Designing a nanobody against a DUF2560 family protein

The target is a DUF2560 family protein from Morganellaceae, or possibly one domain of it: MSEVLTSDYIRAELYGITGYDNTAARKAIEFVNDEPRKFDLFKRLWPKNPNQAPMVQAETVITKVKEAEALLFEPITKATK

The starting binder is a nanobody (VHH): QVQLAESGGGLVQAGGSLRLSCAASGRSFLDYPNGWFRQAPGKERDFVAGISWFGYNQYYADSVKGRFTITRDNYKNTLYLQMDSLKPEDTAVYYCKGVDLDLRSLEAYEVWGQGTLVTVSS

Modelled complex:
């Protein structure tokens, strides 16, 4: 067992990732729900140099995760082109 | 970019069982949504079973509920479809599907394997 990802650690990191914007951080915390794998995904999808307001960026990441799951059910190839 | 390869298809008598495998390569497995589709001759490709982000939820087409089970093994980077109580109607080419994200654009896209044939004889 390497690092233990506590709820406090995850939440503190999400505040930092969202630029210490309380609204964006709360949205990210709600999405991640203290789950290490969701935390890793959110962190990986957050751009290094965001060009959107933190709340807009948080909504974008969450929306893209939901759209990817919806794509699972599509029988038509979209992205292999 | 992830690449998918199916195996485990073949000829089986009605009532029999098969387990399909889908090996993923090019990135670590399968916290991403993945699933199985099938295409019978002259038919459209249809959803069979899927597994959501992190494996939290499993989905099944009504025609296969109770007979098919989707699972995955993150250690082997492999998705499975256990098919029990097979019927001639299950005859099709079975395709593994994965969903990936481009980390730069955040665009989701699907990836397909080449398919594995399952033939169920009466």
């Amino acid at each position: 067992m390497s690092e233990v990802l506590t709820s406090d650690y995850i939440r503190a990191e999400l505040y930092g990732i969202t630029g210490y914007d309380n609204t964006a951080a709360r949205k990210a915390i709600e999405f991640v729900n203290d789950e290490p794998r969701k935390f890793d995904l959110f962190k990986r999808l957050w751009p290094k140099n965001p060009n959107q307001a933190p709340m807009v960026q948080a909504e974008t990441v969450i929306t893209k995760v939901k759209e990817a799951e919806a794509l699972l059910f599509e029988p038509i190839t979209k992205a292999t082109k | 970019q992830v690449q998918l390869a199916e195996s485990g298809g073949g000829l089986v008598q009605a009532g029999g069982s098969l387990r399909l495998s889908c090996a993923a390569s090019g990135r670590s497995f399968l916290d991403y949504p993945n699933g199985w589709f099938r295409q019978a001759p002259g038919k459209e490709r249809d959803f069979v079973a899927g597994i959501s982000w992190f494996g939290y939820n499993q989905y099944y087409a009504d025609s296969v509920k109770g007979r098919f089970t989707i699972t995955r093994d993150n250690y082997k980077n492999t998705l499975y479809l256990q098919m029990d109580s097979l019927k001639p109607e299950d005859t099709a080419v079975y395709y593994c599907k994965g969903v990936d994200l481009d980390l730069r654009s955040l665009e989701a896209y699907e990836v397909w394997g080449q398919g594995t044939l399952v033939t169920v004889s009466s």

The site is mostly helical. Target L41, L45, V65, A68, L71, L72 and F73 offer nonpolar surface among the charged R37, K38, R44, K64, E67 and E69, while loops contribute E35 and the stretch from E74 to T77. The nanobody meets it with all three binding loops (CDR1, CDR2 and CDR3) and part of its framework. Numbering is sequential along each chain and follows no antibody scheme.

All structures and outcomes here come from calculation, not measurement. Each variant makes one or more replacements in the incumbent, the best binder so far.

What happens with L103I in CDR3?

Prediction: Computed binding is about level, and the incumbent stays. Leucine only grazes target R44 and L45, whereas isoleucine rests against R44. The closer contact brings no evident benefit.

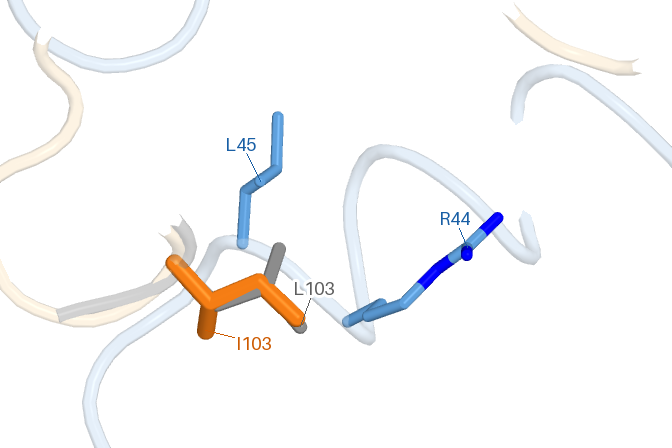
L103I is shown near target R44 and L45, with the old side chain gray, the new one orange and target residues blue. The close-ups each come from a single predicted structure, whose polar contacts are dashed; some don't hold up in repeat predictions, and the text doesn't count them.

How does S52L in CDR2 fare together with L101I in CDR3?

Prediction: The variant is predicted to bind about as well and is not kept. Binder S52 skims target E69, while leucine lies against E69 and F73. Position 101 keeps target L45 and A68. Binder D31 switches its salt bridge from target R37 to R44, and binder L103 and E110 gain target R44 and L71, respectively. Binder W53 and F54 lose their hydrogen bonds to the target, so gains and losses may cancel.

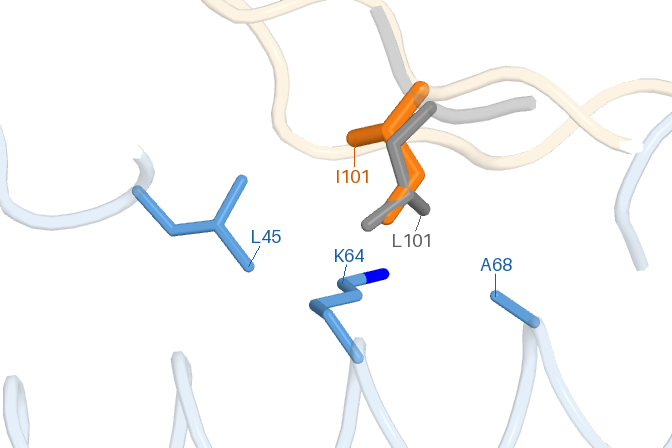
L101I is shown with target L45, K64 and A68.

What follows from pairing L30G in CDR1 with L101I?

Prediction: Computed binding goes up, and this variant becomes the incumbent. Position 30 has no lasting target contact before or after. Isoleucine at 101 meets the nonpolar target L45 and A68 as leucine does, and binder L103 settles against target R44. That gain also appears in the previous variant, so the contacts do not explain the improvement, and neither replacement can be credited alone.

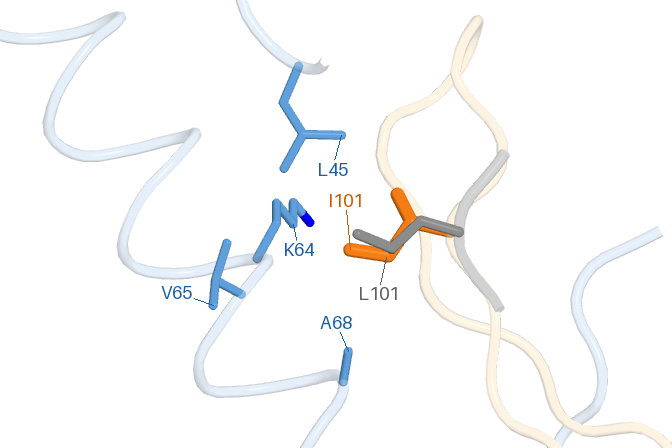
L101I is shown with target L45, K64, V65 and A68.

What does E107D in CDR3 do?

Prediction: The calculation has no clear preference, so E107 stays. The shorter aspartate keeps the salt bridge with target K64 and no longer sits close to the like-charged target E67. Either acid appears to serve, which suggests that this repulsion costs little.

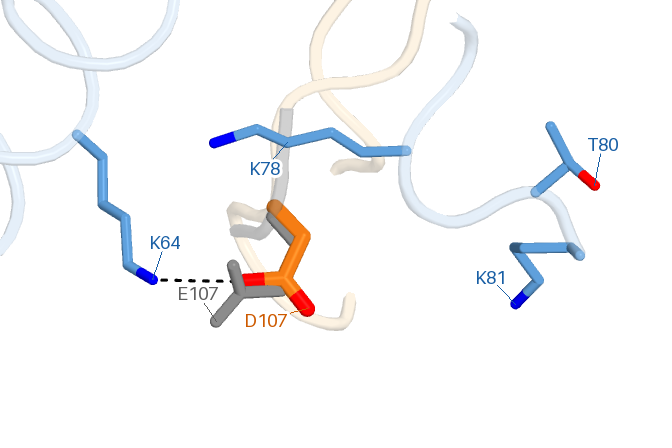
E107D is shown with target K64, K78, T80 and K81.

How does the design respond to P33A in CDR1?

Prediction: It is predicted to bind far worse. Binder P33 nestles against target E69 and L72, but the alanine variant cannot be placed reliably on the target, so its contacts are unknown. Proline's ring may supply both a close fit and a restraint on the loop.

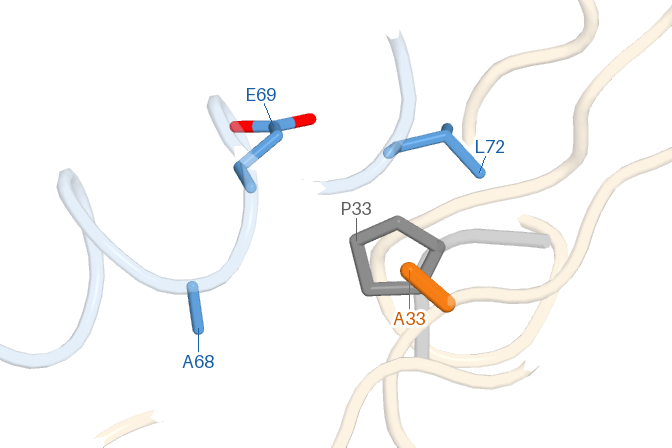
P33A is shown with target A68, E69 and L72.

What is the effect of F54Y in CDR2?

Prediction: Computed binding goes down sharply. Both rings lie against target R37, K38 and L41, but the hydrogen bond from the backbone of position 54 to R37 disappears, as does the contact of binder L103 with target R44. Accommodating the added hydroxyl may shift the loop.

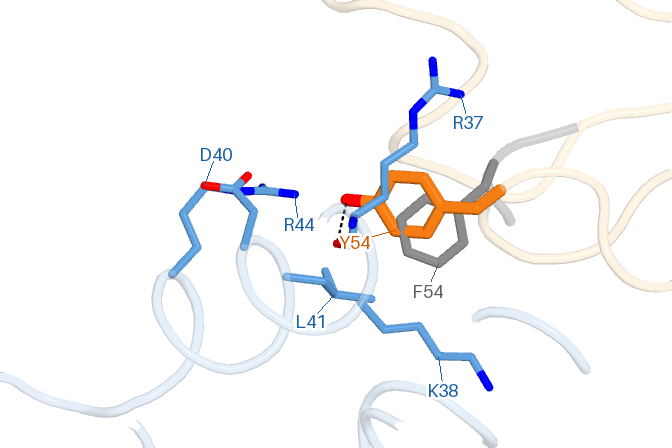
F54Y is shown with target R37, K38, D40, L41 and R44.

What about F54G combined with S105T in CDR3?

Prediction: The pair is strongly disfavored by the calculation. Glycine removes the ring that covers target R37, K38 and L41, while binder S105 has no stable contact to lose. No dependable arrangement of the complex emerges. The missing ring is the likelier cause, though this variant cannot separate the replacements.

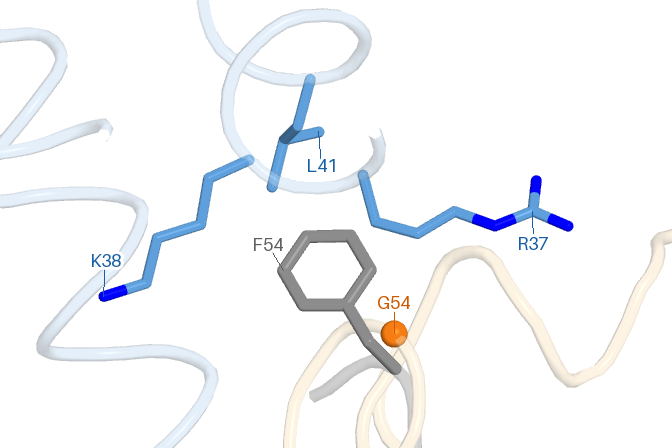
F54G is shown with target R37, K38 and L41.

How does A108P in CDR3 fare?

Prediction: This variant is predicted to bind better and becomes the incumbent, retaining L30G and L101I. Alanine touches target A68, and proline extends that contact to E67. Its ring covers more of the helix without adding charge and may also steady CDR3 in a suitable shape.

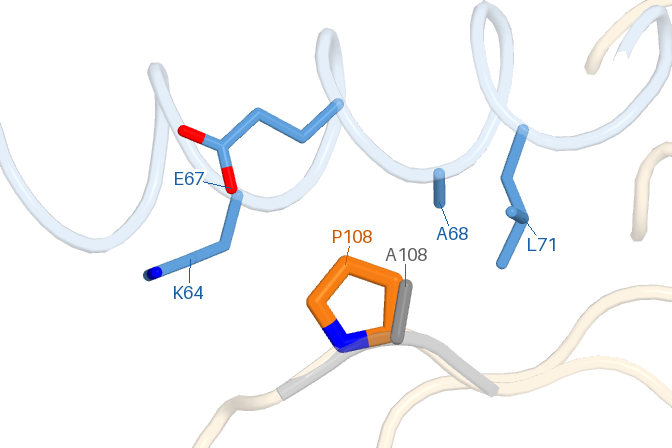
A108P is shown with target K64, E67, A68 and L71.

What does F54G do on its own?

Prediction: Computed binding goes far down. Glycine keeps no consistent target contact, giving up both the ring's packing and the backbone hydrogen bond to target R37. Hydrogen bonds from binder Y56 to target E35 and from binder K97 to the backbone of target L72 also vanish. Binder F54 therefore seems to help position the wider interface.

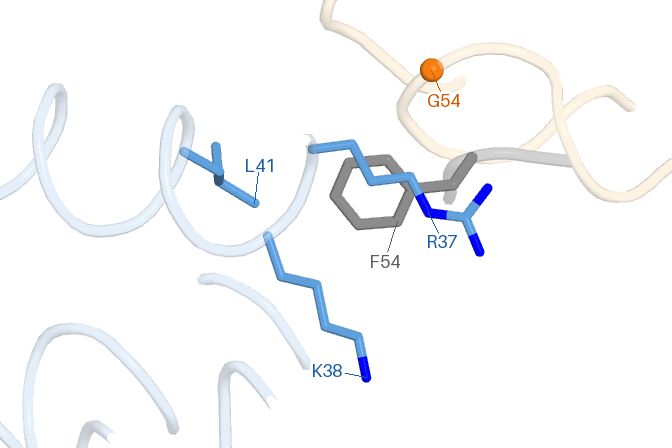
F54G is shown beside target R37, K38 and L41.

What happens with Y109Q in CDR3?

Prediction: The replacement is disfavored by the calculation. Tyrosine and glutamine each just brush target L71, so the contacts do not explain the decline. The aromatic ring might support the loop's own shape.

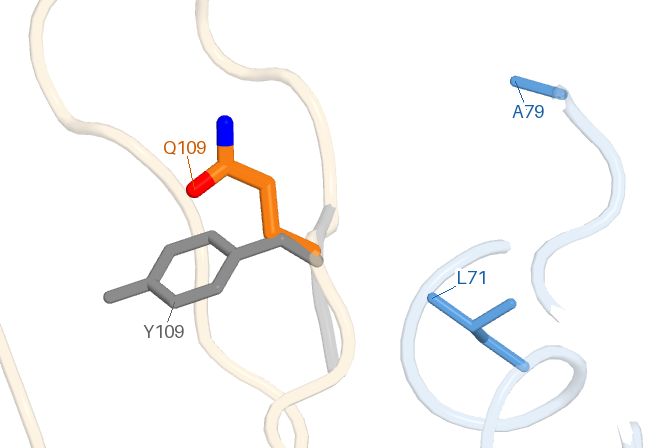
Y109Q is shown with target L71 and A79.

What follows from G50N in CDR2?

Prediction: The variant is predicted to bind much worse. Binder G50 lies at the edge of contact with target L72, and with asparagine the binder's placement becomes uncertain. There may be too little room for a side chain, particularly a polar one beside this nonpolar surface.

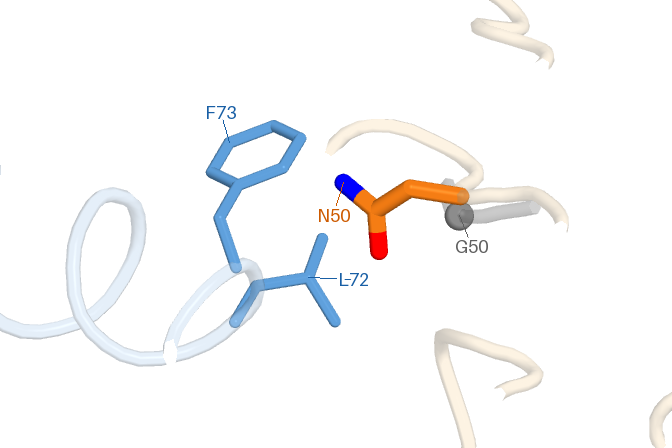
G50N is shown with target L72 and F73, with the variant laid onto the earlier design's pose.

How does the design respond to P33L?

Prediction: Computed binding goes down steeply. Leucine keeps target E69 and L72 and also reaches A68. However, binder F37 loses target L72, and binder W53 loses both target E69 and its hydrogen bond to the backbone of target V65. Since smaller alanine also fares badly, proline's particular shape probably matters more than bulk.

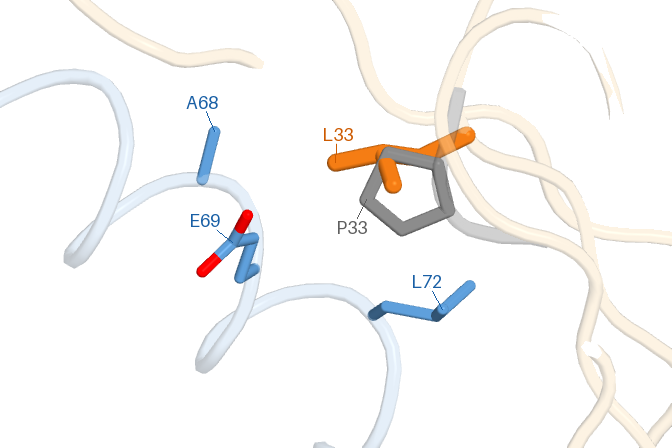
P33L is shown with target A68, E69 and L72.

What is the effect of K97H in CDR3?

Prediction: The design is predicted to bind worse. Lysine lies along target L72 and hydrogen-bonds to the backbone of L71, L72 and E74, whereas histidine only rests on L71. Binder F37 also loses target L72, F73 and E74. New contacts from binder Y59 to target L72, and from binder E110 to target P75 and the I76 backbone, do not compensate. Lysine's reach and positive charge probably suit the carbonyls exposed where the helix ends.

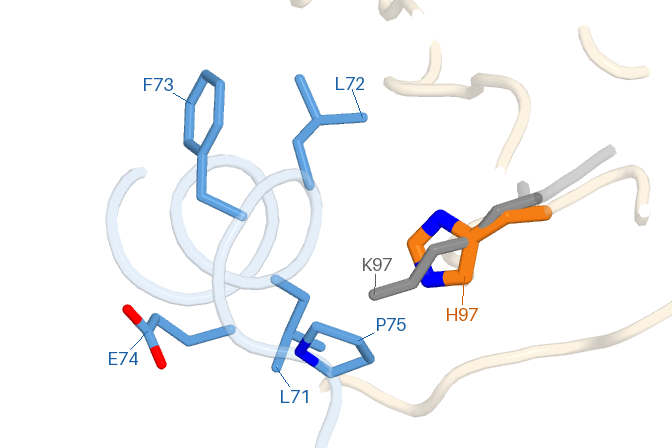
K97H is shown with target L71, L72, F73, E74 and P75.

What does Y59W in CDR2 do?

Prediction: Computed binding hardly moves, and Y59 stays. Tyrosine hydrogen-bonds to target E69 and leans on F73, while tryptophan lies against both without that bond. Its broader ring may make up for the missing hydroxyl.

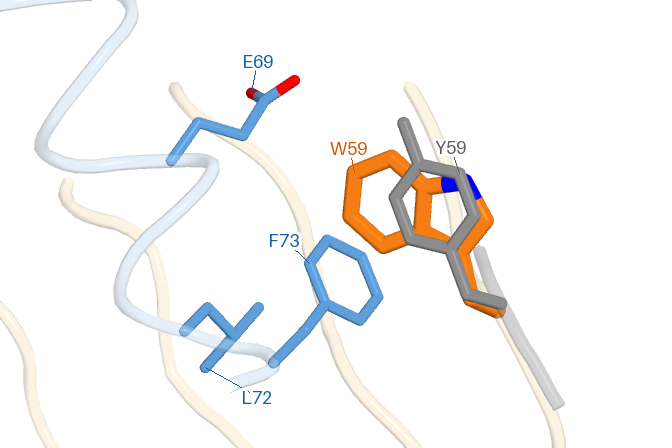
Y59W is shown with target E69, L72 and F73.

How does F54D fare?

Prediction: It is heavily disfavored by the calculation. An acid might seem a match for target R37 and K38, yet no trustworthy complex results. Phenylalanine probably uses the hydrocarbon stems of those side chains, together with target L41, as a nonpolar surface that aspartate cannot cover.

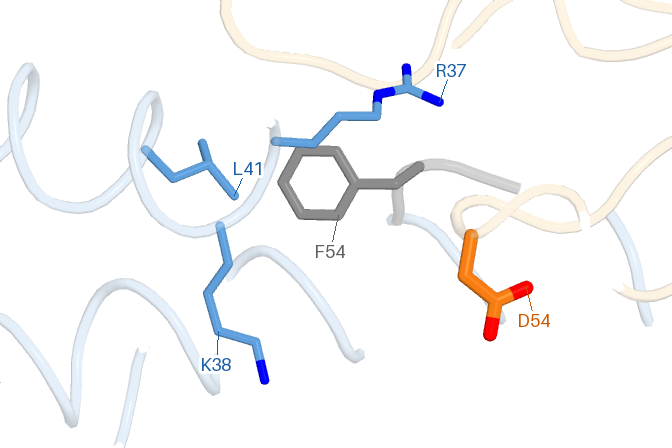
F54D is shown with target R37, K38 and L41.

What happens when P33A and F54G come together?

Prediction: The variant is predicted to bind far worse, as with each replacement alone. It lacks both the proline against target E69 and L72 and the aromatic ring against target R37, K38 and L41. Its position is too uncertain for new contacts to be assigned.

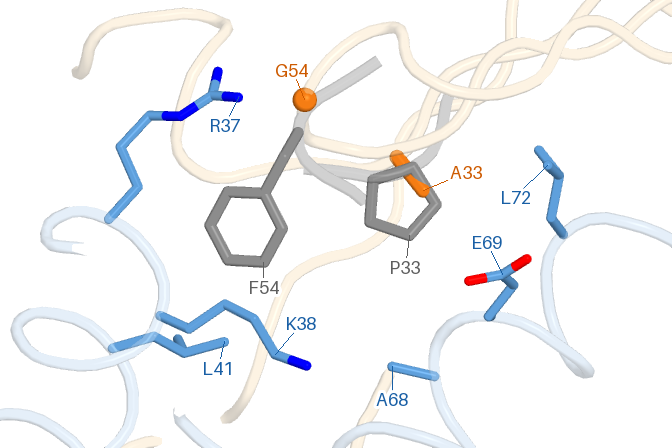
F54G and P33A are shown with target R37, K38, L41, A68, E69 and L72, with the variant laid onto the earlier design's pose.

What about F54G with N57R, both in CDR2?

Prediction: Computed binding goes down a long way. Glycine makes only glancing contact with target R37, and neither residue at 57 engages the target consistently. Binder W53 loses its hydrogen bond to target V65, and binder L103 leaves target R44. The added arginine offers no apparent substitute for the ring.

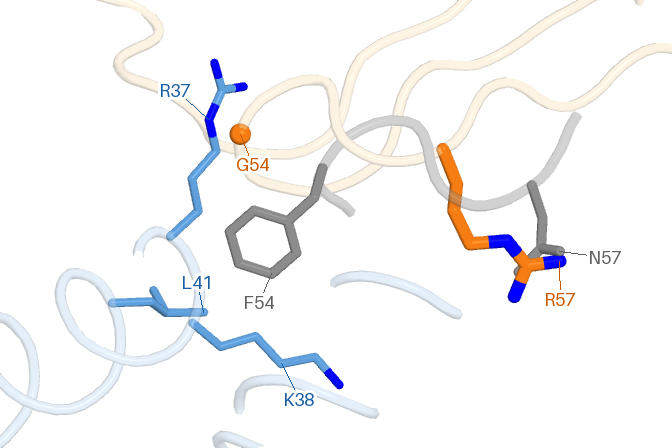
F54G and N57R are shown with target R37, K38 and L41.

What follows from combining S52L with F54G?

Prediction: The calculation strongly disfavors this pair. Leucine again reaches target E69 and F73, where serine only skims E69, but glycine scarcely meets target R37. Binder W53, Y56 and Y59 lose their hydrogen bonds to target V65, E35 and E69, respectively. Extra nonpolar contact elsewhere in CDR2 does not appear to replace F54.

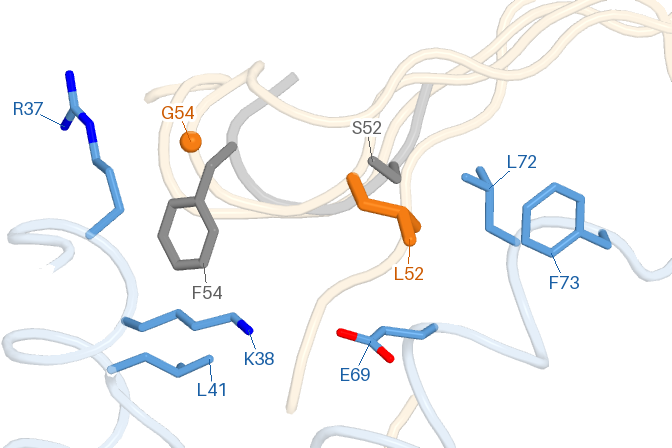
F54G and S52L are shown with target R37, K38, L41, E69, L72 and F73.

The best design overall carries L30G, L101I and A108P. It is predicted to bind far better than the start, with moderate confidence in the modelled interface.

Its sequence is: QVQLAESGGGLVQAGGSLRLSCAASGRSFGDYPNGWFRQAPGKERDFVAGISWFGYNQYYADSVKGRFTITRDNYKNTLYLQMDSLKPEDTAVYYCKGVDIDLRSLEPYEVWGQGTLVTVSS

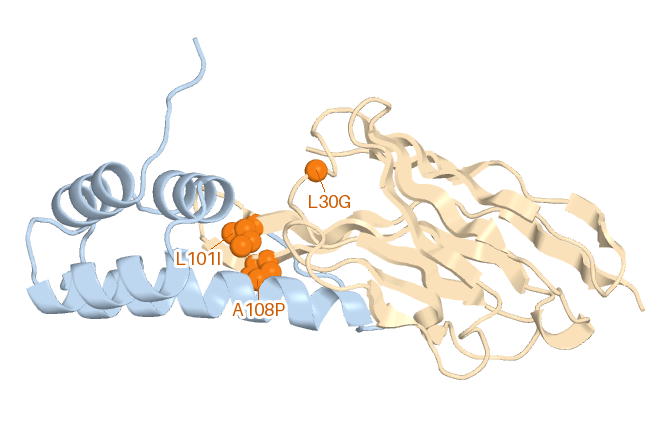
The whole final complex is shown with the target pale blue, the binder pale orange and the side chains that differ from the start as orange spheres.

Against this target, the predictions favor closely fitted nonpolar side chains supported by backbone hydrogen bonds. The clearest preferences in the binder are phenylalanine at 54 against target R37, K38 and L41, proline at 33 against target E69 and L72, and lysine at 97 for the target backbone at L71, L72 and E74. Binder F37, F47, W53, V99 and W112 add nonpolar contact, though no variant tests them.

The calculation also favors proline at binder position 108 against target E67 and A68, glycine at 30 together with isoleucine at 101, and tyrosine over glutamine at 109. It accepts either acid at 107 opposite target K64, tyrosine or tryptophan at 59, and leucine or isoleucine at 103. The predictions argue against removing, charging or hydroxylating the ring at 54, exchanging P33 for alanine or leucine, putting asparagine at 50, and trading the hydrogen bonds of K97 for contacts elsewhere.